Engineer: The target is an Hpt domain-containing protein: MVNIPLLTAPAPGDAGHPPLLDLLVLEVLLAELDQDDAGLDAFLEAFMSLWPERLRRVEKSITAGDHAAGFDSALSIKVSCSMVGASRLSACGARLESLIQAKRFDEAPAMLETLRTVGEQTLSALAAVRDRGLAA

The starting nanobody is: QVQLQESGGGLVQSGGSLRLSCAASRNIDSFLMIGWYRQAPGNQRELVASIISGGATYYVDSVKGRFTISRDIAENTVYLQMNSLNPEDTAVYYCKGLEARNGREYNYWGKGTQVTVSS

Computed backbone of the complex, before any changes:
């Protein structure tokens, strides 16, 4: 007899969330760059170098109660993350965007720690792709 | 400072086509990303399509196969060819450019051009 059935719902942060990286997105991006590995690496490096400022902007706007700036910052995170296949971080940005749009402002600050944590994990995953390439 | 100027919007019937242009005041090849966003009445602004450094393109699912983004580096212009338009495409369309320097992000927005699709 097998052990207790596996989780009926995925564990938070793993099976129940988008992956940290969607490698298919990165494979499509590389193909559109005509297999220019250096170009892909440069684009990923630019994304990684900008993340601290993007995080600071969203933290500042949410903490200040500047909802318009908060929405714009969340949109920027959602869009930029989707372009590098950072699906989990993109979903975090989309959730924050939705909270602000629905005027659920008291829930928005709770997303800041999640953005920081998932952001760190995402940067580590992107660094591994940059160092090893997609085929590894 | 970069200026972006959109043009080409207007009224078109469902199934029709429009071509939007975004003229930049300086070399668009220096942008990490440049593209189009739209804002429909009562909604927030959303991405439509973009070109990143190196020429790769990105489209949201709702426009894939109908819209084509392109650029002319010599003319410092980005285009959005919009085919098979439907009323849900009605929005103000904005051009956005992004430069990255020394860990800093510089965002430039055009003033927008209205696209209206009638049934």
């Amino acid at each position: 007899m097998v052990n207790i059935p596996l989780l009926t719902a995925p564990a938070p942060g793993d099976a129940g969330h988008p992956p940290l990286l969607d490698l298919l997105v990165l494979e499509v991006l590389l193909a559109e760059l005509d297999q220019d590995d250096a170009g892909l690496d440069a684009f990923l490096e630019a994304f990684m170098s900008l993340w601290p400022e993007r995080l600071r902007r969203v933290e500042k706007s949410i903490t200040a109660g500047d909802h318009a700036a908060g929405f714009d910052s969340a949109l920027s995170i959602k869009v930029s993350c989707s372009m590098v296949g950072a699906s989990r971080l993109s979903a975090c940005g989309a959730r924050l965007e939705s909270l602000i749009q629905a005027k659920r402002f008291d829930e928005a600050p709770a997303m800041l720690e999640t953005l920081r944590t998932v952001g760190e994990q995402t940067l580590s995953a992107l660094a591994a792709v940059r160092d090893r390439g997609l085929a590894a | 400072q970069v200026q972006l100027q959109e043009s080409g919007g207007g009224l078109v019937q469902s199934g029709g086509s429009l071509r939007l242009s975004c003229a930049a005041s300086r070399n668009i090849d220096s942008f990490l990303m440049i593209g189009w966003y739209r804002q429909a009445p009562g909604n927030q602004r959303e991405l439509v399509a973009s070109i990143i450094s190196g020429g790769a393109t990105y489209y949201v699912d709702s426009v894939k196969g109908r819209f084509t983004i392109s650029r002319d580096i010599a003319e410092n212009t980005v285009y959005l060819q919009m085919n098979s338009l439907n009323p849900e495409d009605t929005a103000v369309y904005y051009c956005k450019g992004l430069e990255a320097r020394n860990g800093r992000e510089y965002n430039y927005w055009g003033k927008g051009t209205q696209v209206t699709v009638s049934s």

Analyst: All the structures and binding outcomes here are predicted, not measured.

Engineer: With each chain numbered sequentially, the first round changes the binder's S to N at position 50 and N to G at position 102. S50, in CDR2, grazes target M83, while N102, in CDR3, has no steady contact. Tell me if the pair compromises binding.

Analyst: It doesn't; it strengthens predicted binding, and this becomes the current lead. N50 rests against M83, binder M33 gains contact with target S80, and G102 makes no steady contact. The longer asparagine may fit more snugly, though this round can't separate the edits.

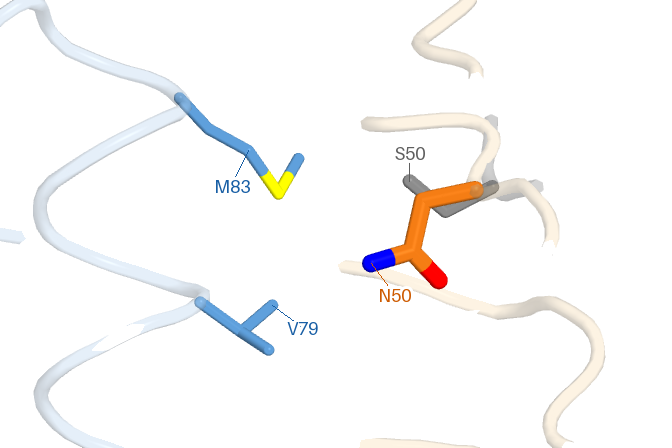
S to N at position 50 is shown near target V79 and M83, with the old side chain gray, the new one orange and target residues blue. Throughout, dashed lines are the polar contacts of just the one model drawn; the description keeps to bonds found in a majority of the models.

Engineer: Binder Y58 in CDR2 leans on target M83. E105 in CDR3 forms salt bridges with target R54 and R57, plus a backbone hydrogen bond to R57. Would Y to V at position 58 with E to Q at position 105 help or hurt?

Analyst: Hurt, badly, in the prediction. No reliable binding pose emerges. Losing the charge, the aromatic ring or both could be responsible.

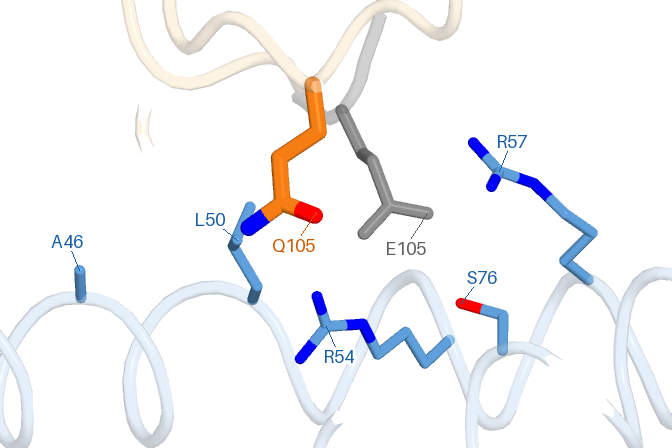
E to Q at position 105 is overlaid on the earlier pose, near target R54 and R57.

Engineer: Binder S53 in CDR2 only brushes target L33. Would you expect S to G at position 53 to destabilise the complex?

Analyst: Yes, the modelled complex is likely destabilised. G53 still brushes L33, but binder E105 loses its backbone hydrogen bond to target R57. The local contacts don't explain the result; glycine may make the loop too flexible.

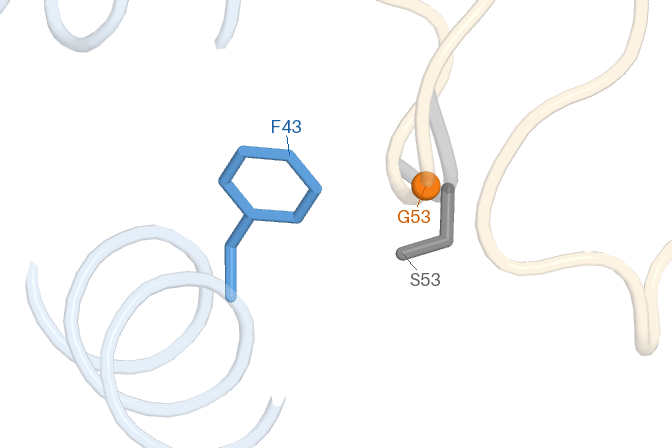
S to G at position 53 is shown with target F43.

Engineer: Binder L98 in CDR3 lightly touches target L50 and R54. Where does L to W at position 98 land relative to the current lead?

Analyst: Far below it in predicted binding. The nanobody has no convincing placement, perhaps because there is too little room for tryptophan's double ring.

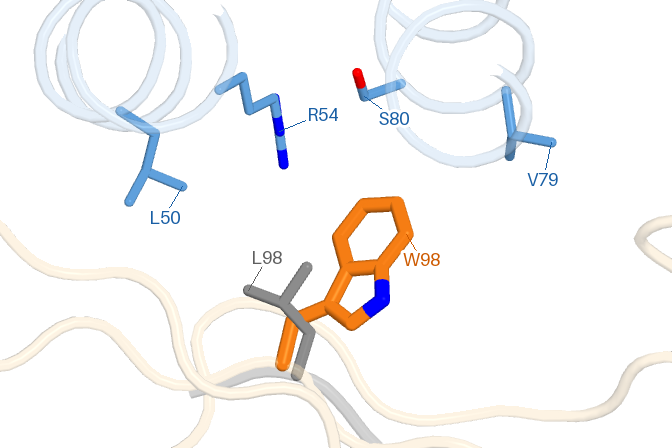
L to W at position 98 is shown among target L50, R54, V79 and S80.

Engineer: Binder G55 in CDR2 just reaches target L33. How's binding affected by G to K at position 55?

Analyst: Positively, by prediction, and the edit joins the current lead. K55 lies against target L33 and D34, hydrogen bonds to the L33 backbone and forms a salt bridge with D34. A long, positive side chain seems to suit this acidic spot. Elsewhere, binder Y37 meets target V79, binder E105 meets target L50, and binder Q44 hydrogen bonds to target Q101.

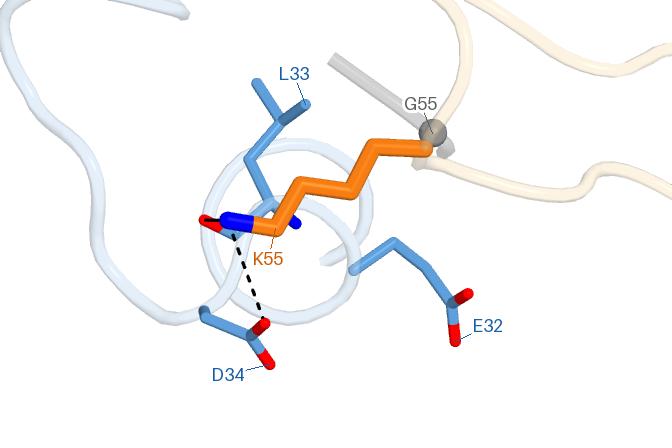
G to K at position 55 is shown beside target E32, L33 and D34.

Engineer: Binder E105 now touches target L50, pairs with R54 and R57, and has a hydrogen bond to S76 and a backbone one to R57. Tell me if E to Y at position 105 compromises binding.

Analyst: Yes, predicted binding is severely compromised, with no dependable pose. Tyrosine is bulky and neutral, so it probably deprives both arginines of their charge partner.

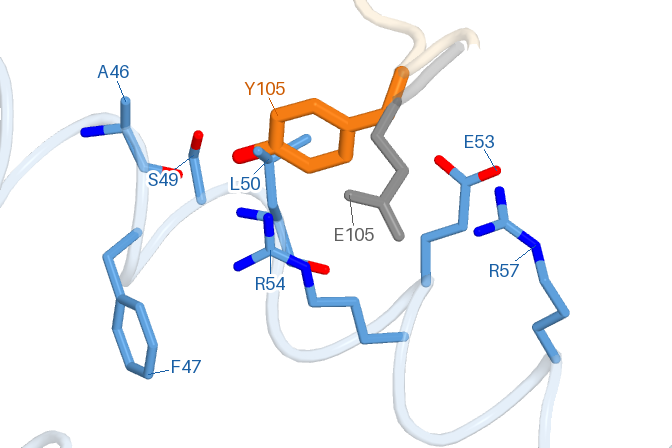
E to Y at position 105 is overlaid on the earlier pose, near target L50, R54 and R57.

Engineer: In CDR2, binder N50 now only skims target V79 and M83, while T57 hydrogen bonds to target E32 through both backbone and side chain. Would N to S at position 50 with T to L at position 57 help or hurt?

Analyst: Hurt, according to the prediction. S50 skims only M83, and L57 keeps just the backbone bond. Binder L47 gains contact with M83, but binder Q44 lets go of target Q101. Removing threonine's hydroxyl is a plausible cost, though undoing the asparagine may contribute.

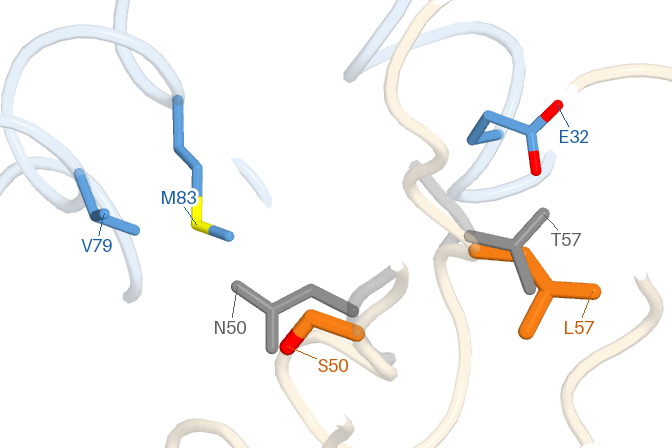
T to L at position 57 and N to S at position 50 are shown with target E32, V79 and M83.

Engineer: Binder I52 in CDR2 nestles against target L29, F43 and M83, and N50 has its light contacts with V79 and M83. Would you expect N to R at position 50 with I to F at position 52 to destabilise the complex?

Analyst: Yes, the complex is expected to be much less stable. No trustworthy pose remains. Two larger side chains may crowd this hydrophobic patch, and one brings a charge, but neither can be blamed alone.

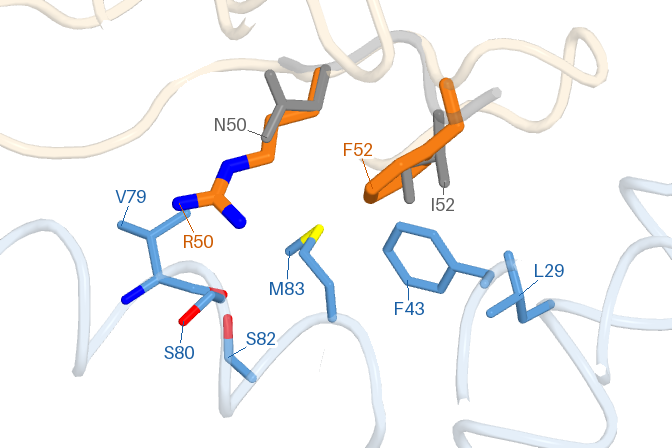
I to F at position 52 and N to R at position 50 are overlaid on the earlier pose, near target L29, F43, V79 and M83.

Engineer: Binder R104 in CDR3 makes glancing contact with target L50 and E53. Where does R to E at position 104 land?

Analyst: On par in predicted binding, so the current lead keeps R104. E104 makes the same faint contacts, although binder E105 loses its backbone bond to target R57. Tolerance of a charge reversal suggests this side chain contributes little.

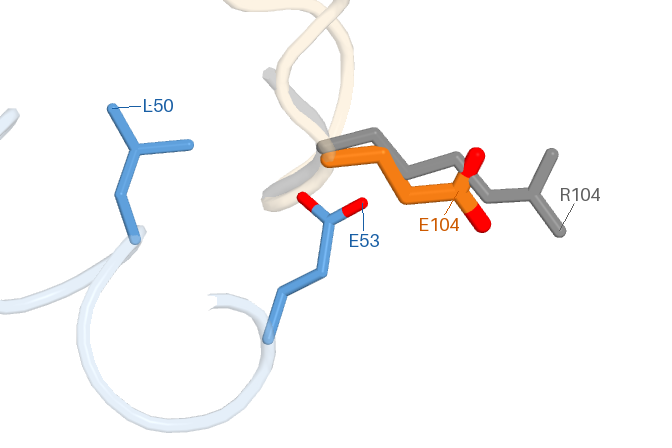
R to E at position 104 is shown beside target L50 and E53.

Engineer: Binder E105 in the current lead still bridges target R54 and R57 and contacts L50 and S76. How's binding affected by E to K at position 105?

Analyst: Very negatively, as modelled. The nanobody finds no clear pose, probably because lysine replaces attraction to the arginines with repulsion.

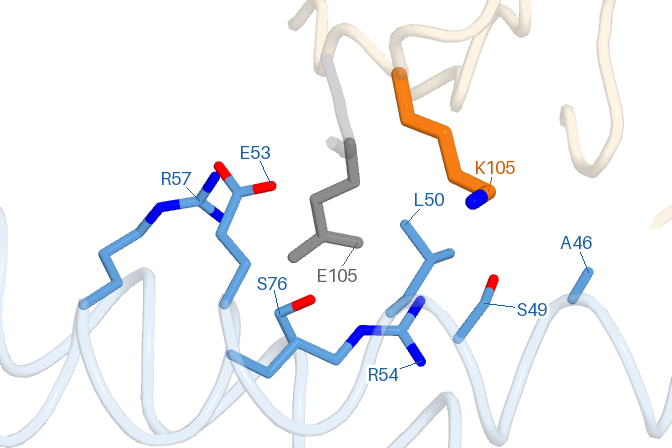
E to K at position 105 is overlaid on the earlier pose, near target R54, R57 and S76.

Engineer: Binder A100 in CDR3 sits against target L50, near E105's salt bridges to R54 and R57. Tell me if A to F at position 100 with E to L at position 105 compromises binding.

Analyst: Yes, computed binding falls sharply, and no credible pose appears. Leucine can't form salt bridges, which fits the earlier losses at 105. Phenylalanine's own effect is unknown.

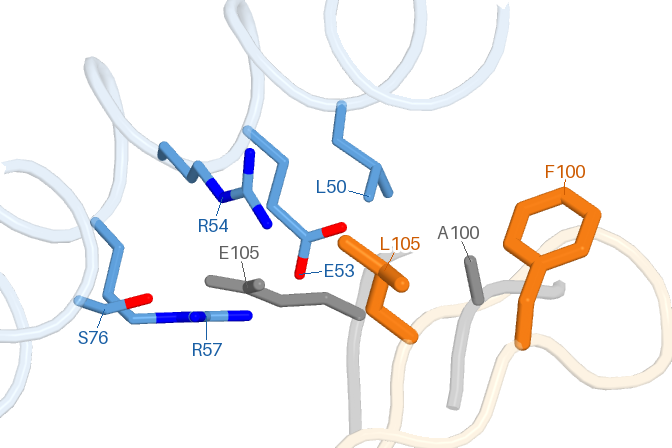
E to L at position 105 and A to F at position 100 are overlaid on the earlier pose, near target L50, R54 and R57.

Engineer: Binder L98 now has only a faint contact with target R54. Would L to E at position 98 help or hurt?

Analyst: Help, the prediction says, and this becomes the current lead. E98 forms a salt bridge with R54, while binder E105 gives up its contact with target L50. A second acid likely complements this basic patch better than leucine or bulky tryptophan.

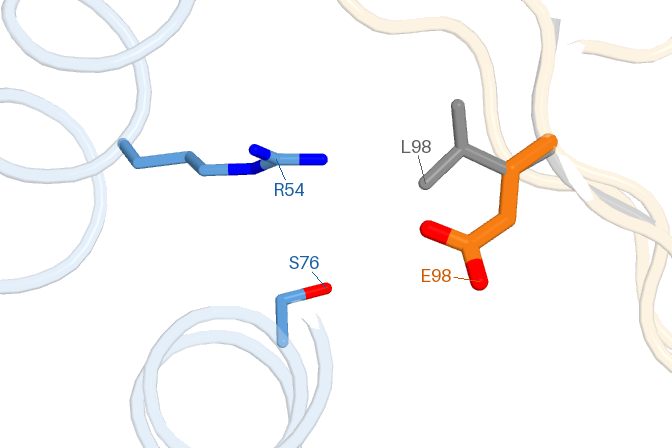
L to E at position 98 is shown with target R54 and S76.

Engineer: With E98 in place, binder E105 retains its salt bridges to target R54 and R57 and its hydrogen bond to S76. Would you expect E to F at position 105 to destabilise the complex?

Analyst: Yes, the predicted complex is likely destabilised. F105 lies against target L50, E53, R54 and R57, with a backbone hydrogen bond to R57, and binder A100 loses L50. That packing apparently can't replace the salt bridges. E98 may be why a pose survives here when it doesn't with tyrosine, but that comparison changes two things.

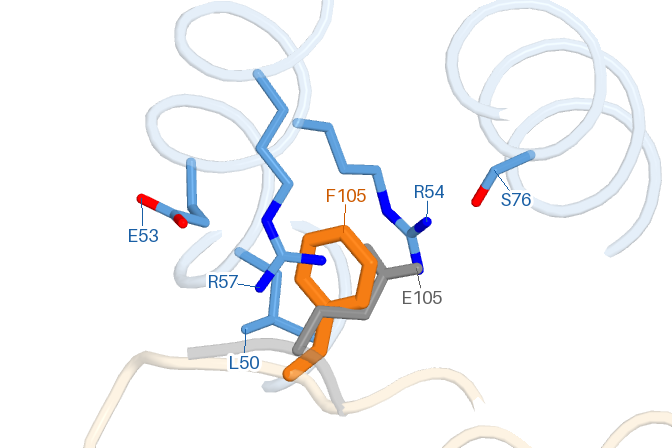
E to F at position 105 is shown among target L50, E53, R54 and R57.

Engineer: Binder I52 still fits against target L29, F43 and M83. Where does I to A at position 52 land relative to the current lead?

Analyst: Far below it, as predicted. A52 reaches only F43. Binder K55 and A56 lose packing with target D34 and L33 respectively, and binder E105 loses its bond to target S76. Isoleucine probably fills a hydrophobic hollow and helps seat the surrounding loop.

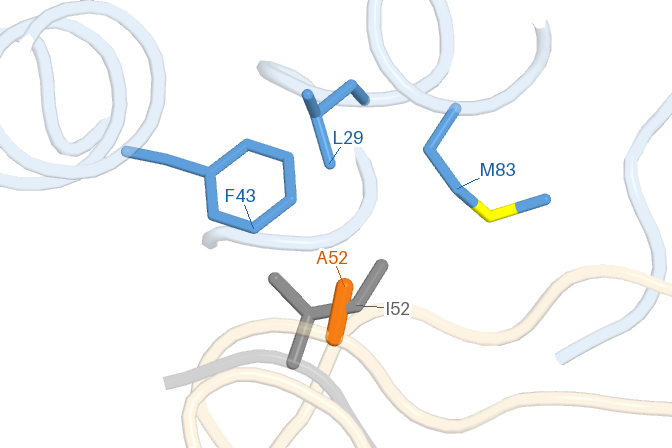
I to A at position 52 is shown with target L29, F43 and M83.

Engineer: Binder K55 rests on target L33 and D34, with a salt bridge to the latter. How's binding affected by K to R at position 55?

Analyst: It isn't, really, in the prediction, so K55 stays. R55 touches L33, hydrogen bonds to its backbone and pairs with target D36 instead. Either positive side chain seems able to find an acid here.

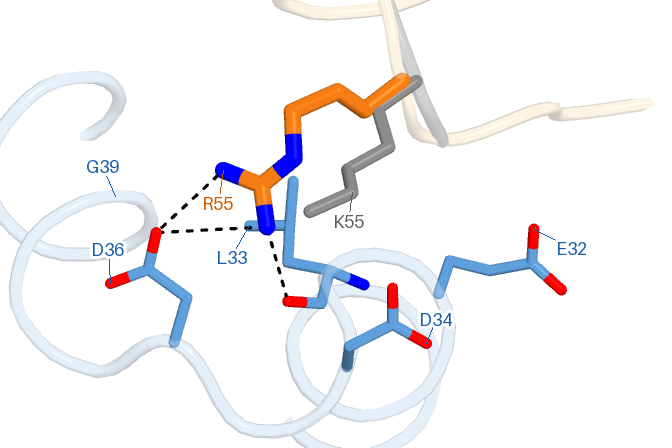
K to R at position 55 is shown near target L33, D34 and D36.

Engineer: Binder I52 contacts target L29, F43 and M83, while R104 grazes target L50. Tell me if I to F at position 52 with R to I at position 104 compromises binding.

Analyst: Yes, predicted binding is compromised. Both new residues keep those partners, but binder L32 loses target A46, binder M33 loses F43, and binder K55 loses its packing against target D34. The ring may nudge its neighbours away. Position 104's earlier tolerance points toward F52, without isolating it.

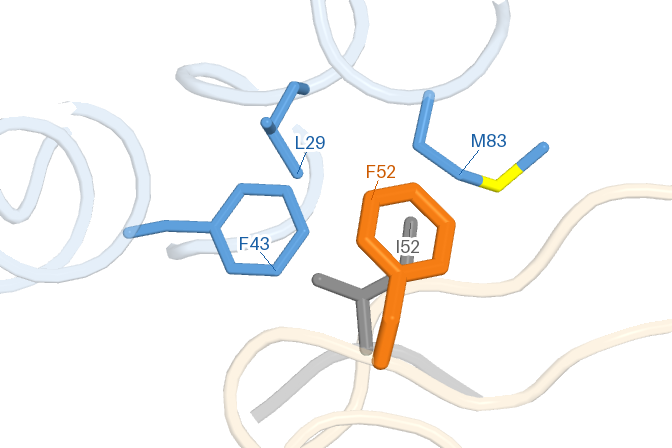
I to F at position 52 is shown with target L29, F43 and M83.

Engineer: Binder N50 lightly touches target V79 and M83. Would N to A at position 50 help or hurt?

Analyst: Hurt, as modelled. A50 brushes only M83, and binder M33 loses target F43. Despite its faint contacts, asparagine may be supporting the neighbouring methionine.

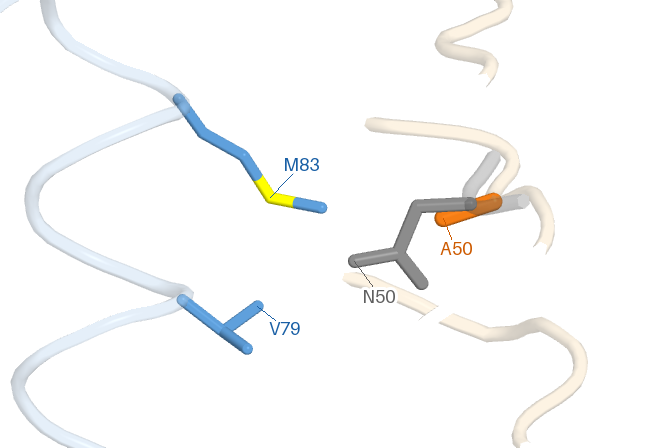
N to A at position 50 is shown beside target V79 and M83.

Engineer: Which design comes out best overall?

Analyst: The current lead, predicted to bind far better than the start, with a confidently modelled interface. It carries S to N at position 50, G to K at position 55, L to E at position 98 and N to G at position 102.

Its sequence is: QVQLQESGGGLVQSGGSLRLSCAASRNIDSFLMIGWYRQAPGNQRELVANIISGKATYYVDSVKGRFTISRDIAENTVYLQMNSLNPEDTAVYYCKGEEARGGREYNYWGKGTQVTVSS

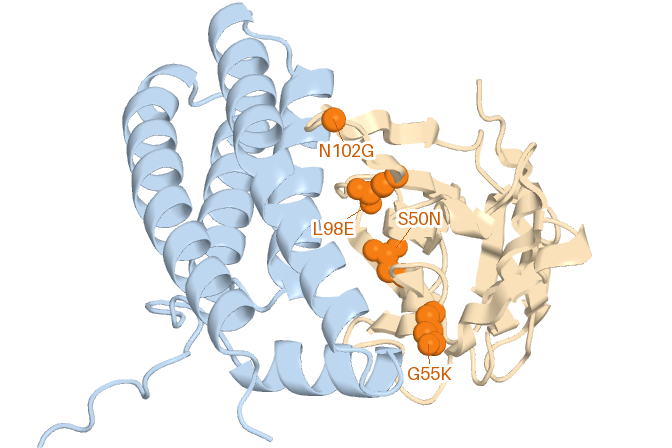
The whole final complex is shown with the target pale blue, the binder pale orange and side chains that differ from the start as orange spheres.

Engineer: What does this target want from a binder?

Analyst: The predictions favor a closely fitted hydrophobic patch flanked by matching charges. Binder I52 fits target L29, F43 and M83, with binder L32, M33 and Y58 sharing that surface and framework Y37 and L47 covering target V79. Target R54 and R57 call for glutamate at binder position 105, with another at 98 for R54. The acidic stretch around target D34 suits lysine or arginine at binder position 55.

They also favor keeping binder N50 and, less certainly, T57 for its hydrogen bonds to target E32, while position 104 accepts either charge. They argue against neutral or positive residues at 105, alanine at 50 or 52, glycine at 53 and tryptophan at 98. Extra bulk at 50 and 52 also looks unfavorable, though that evidence comes only from paired edits.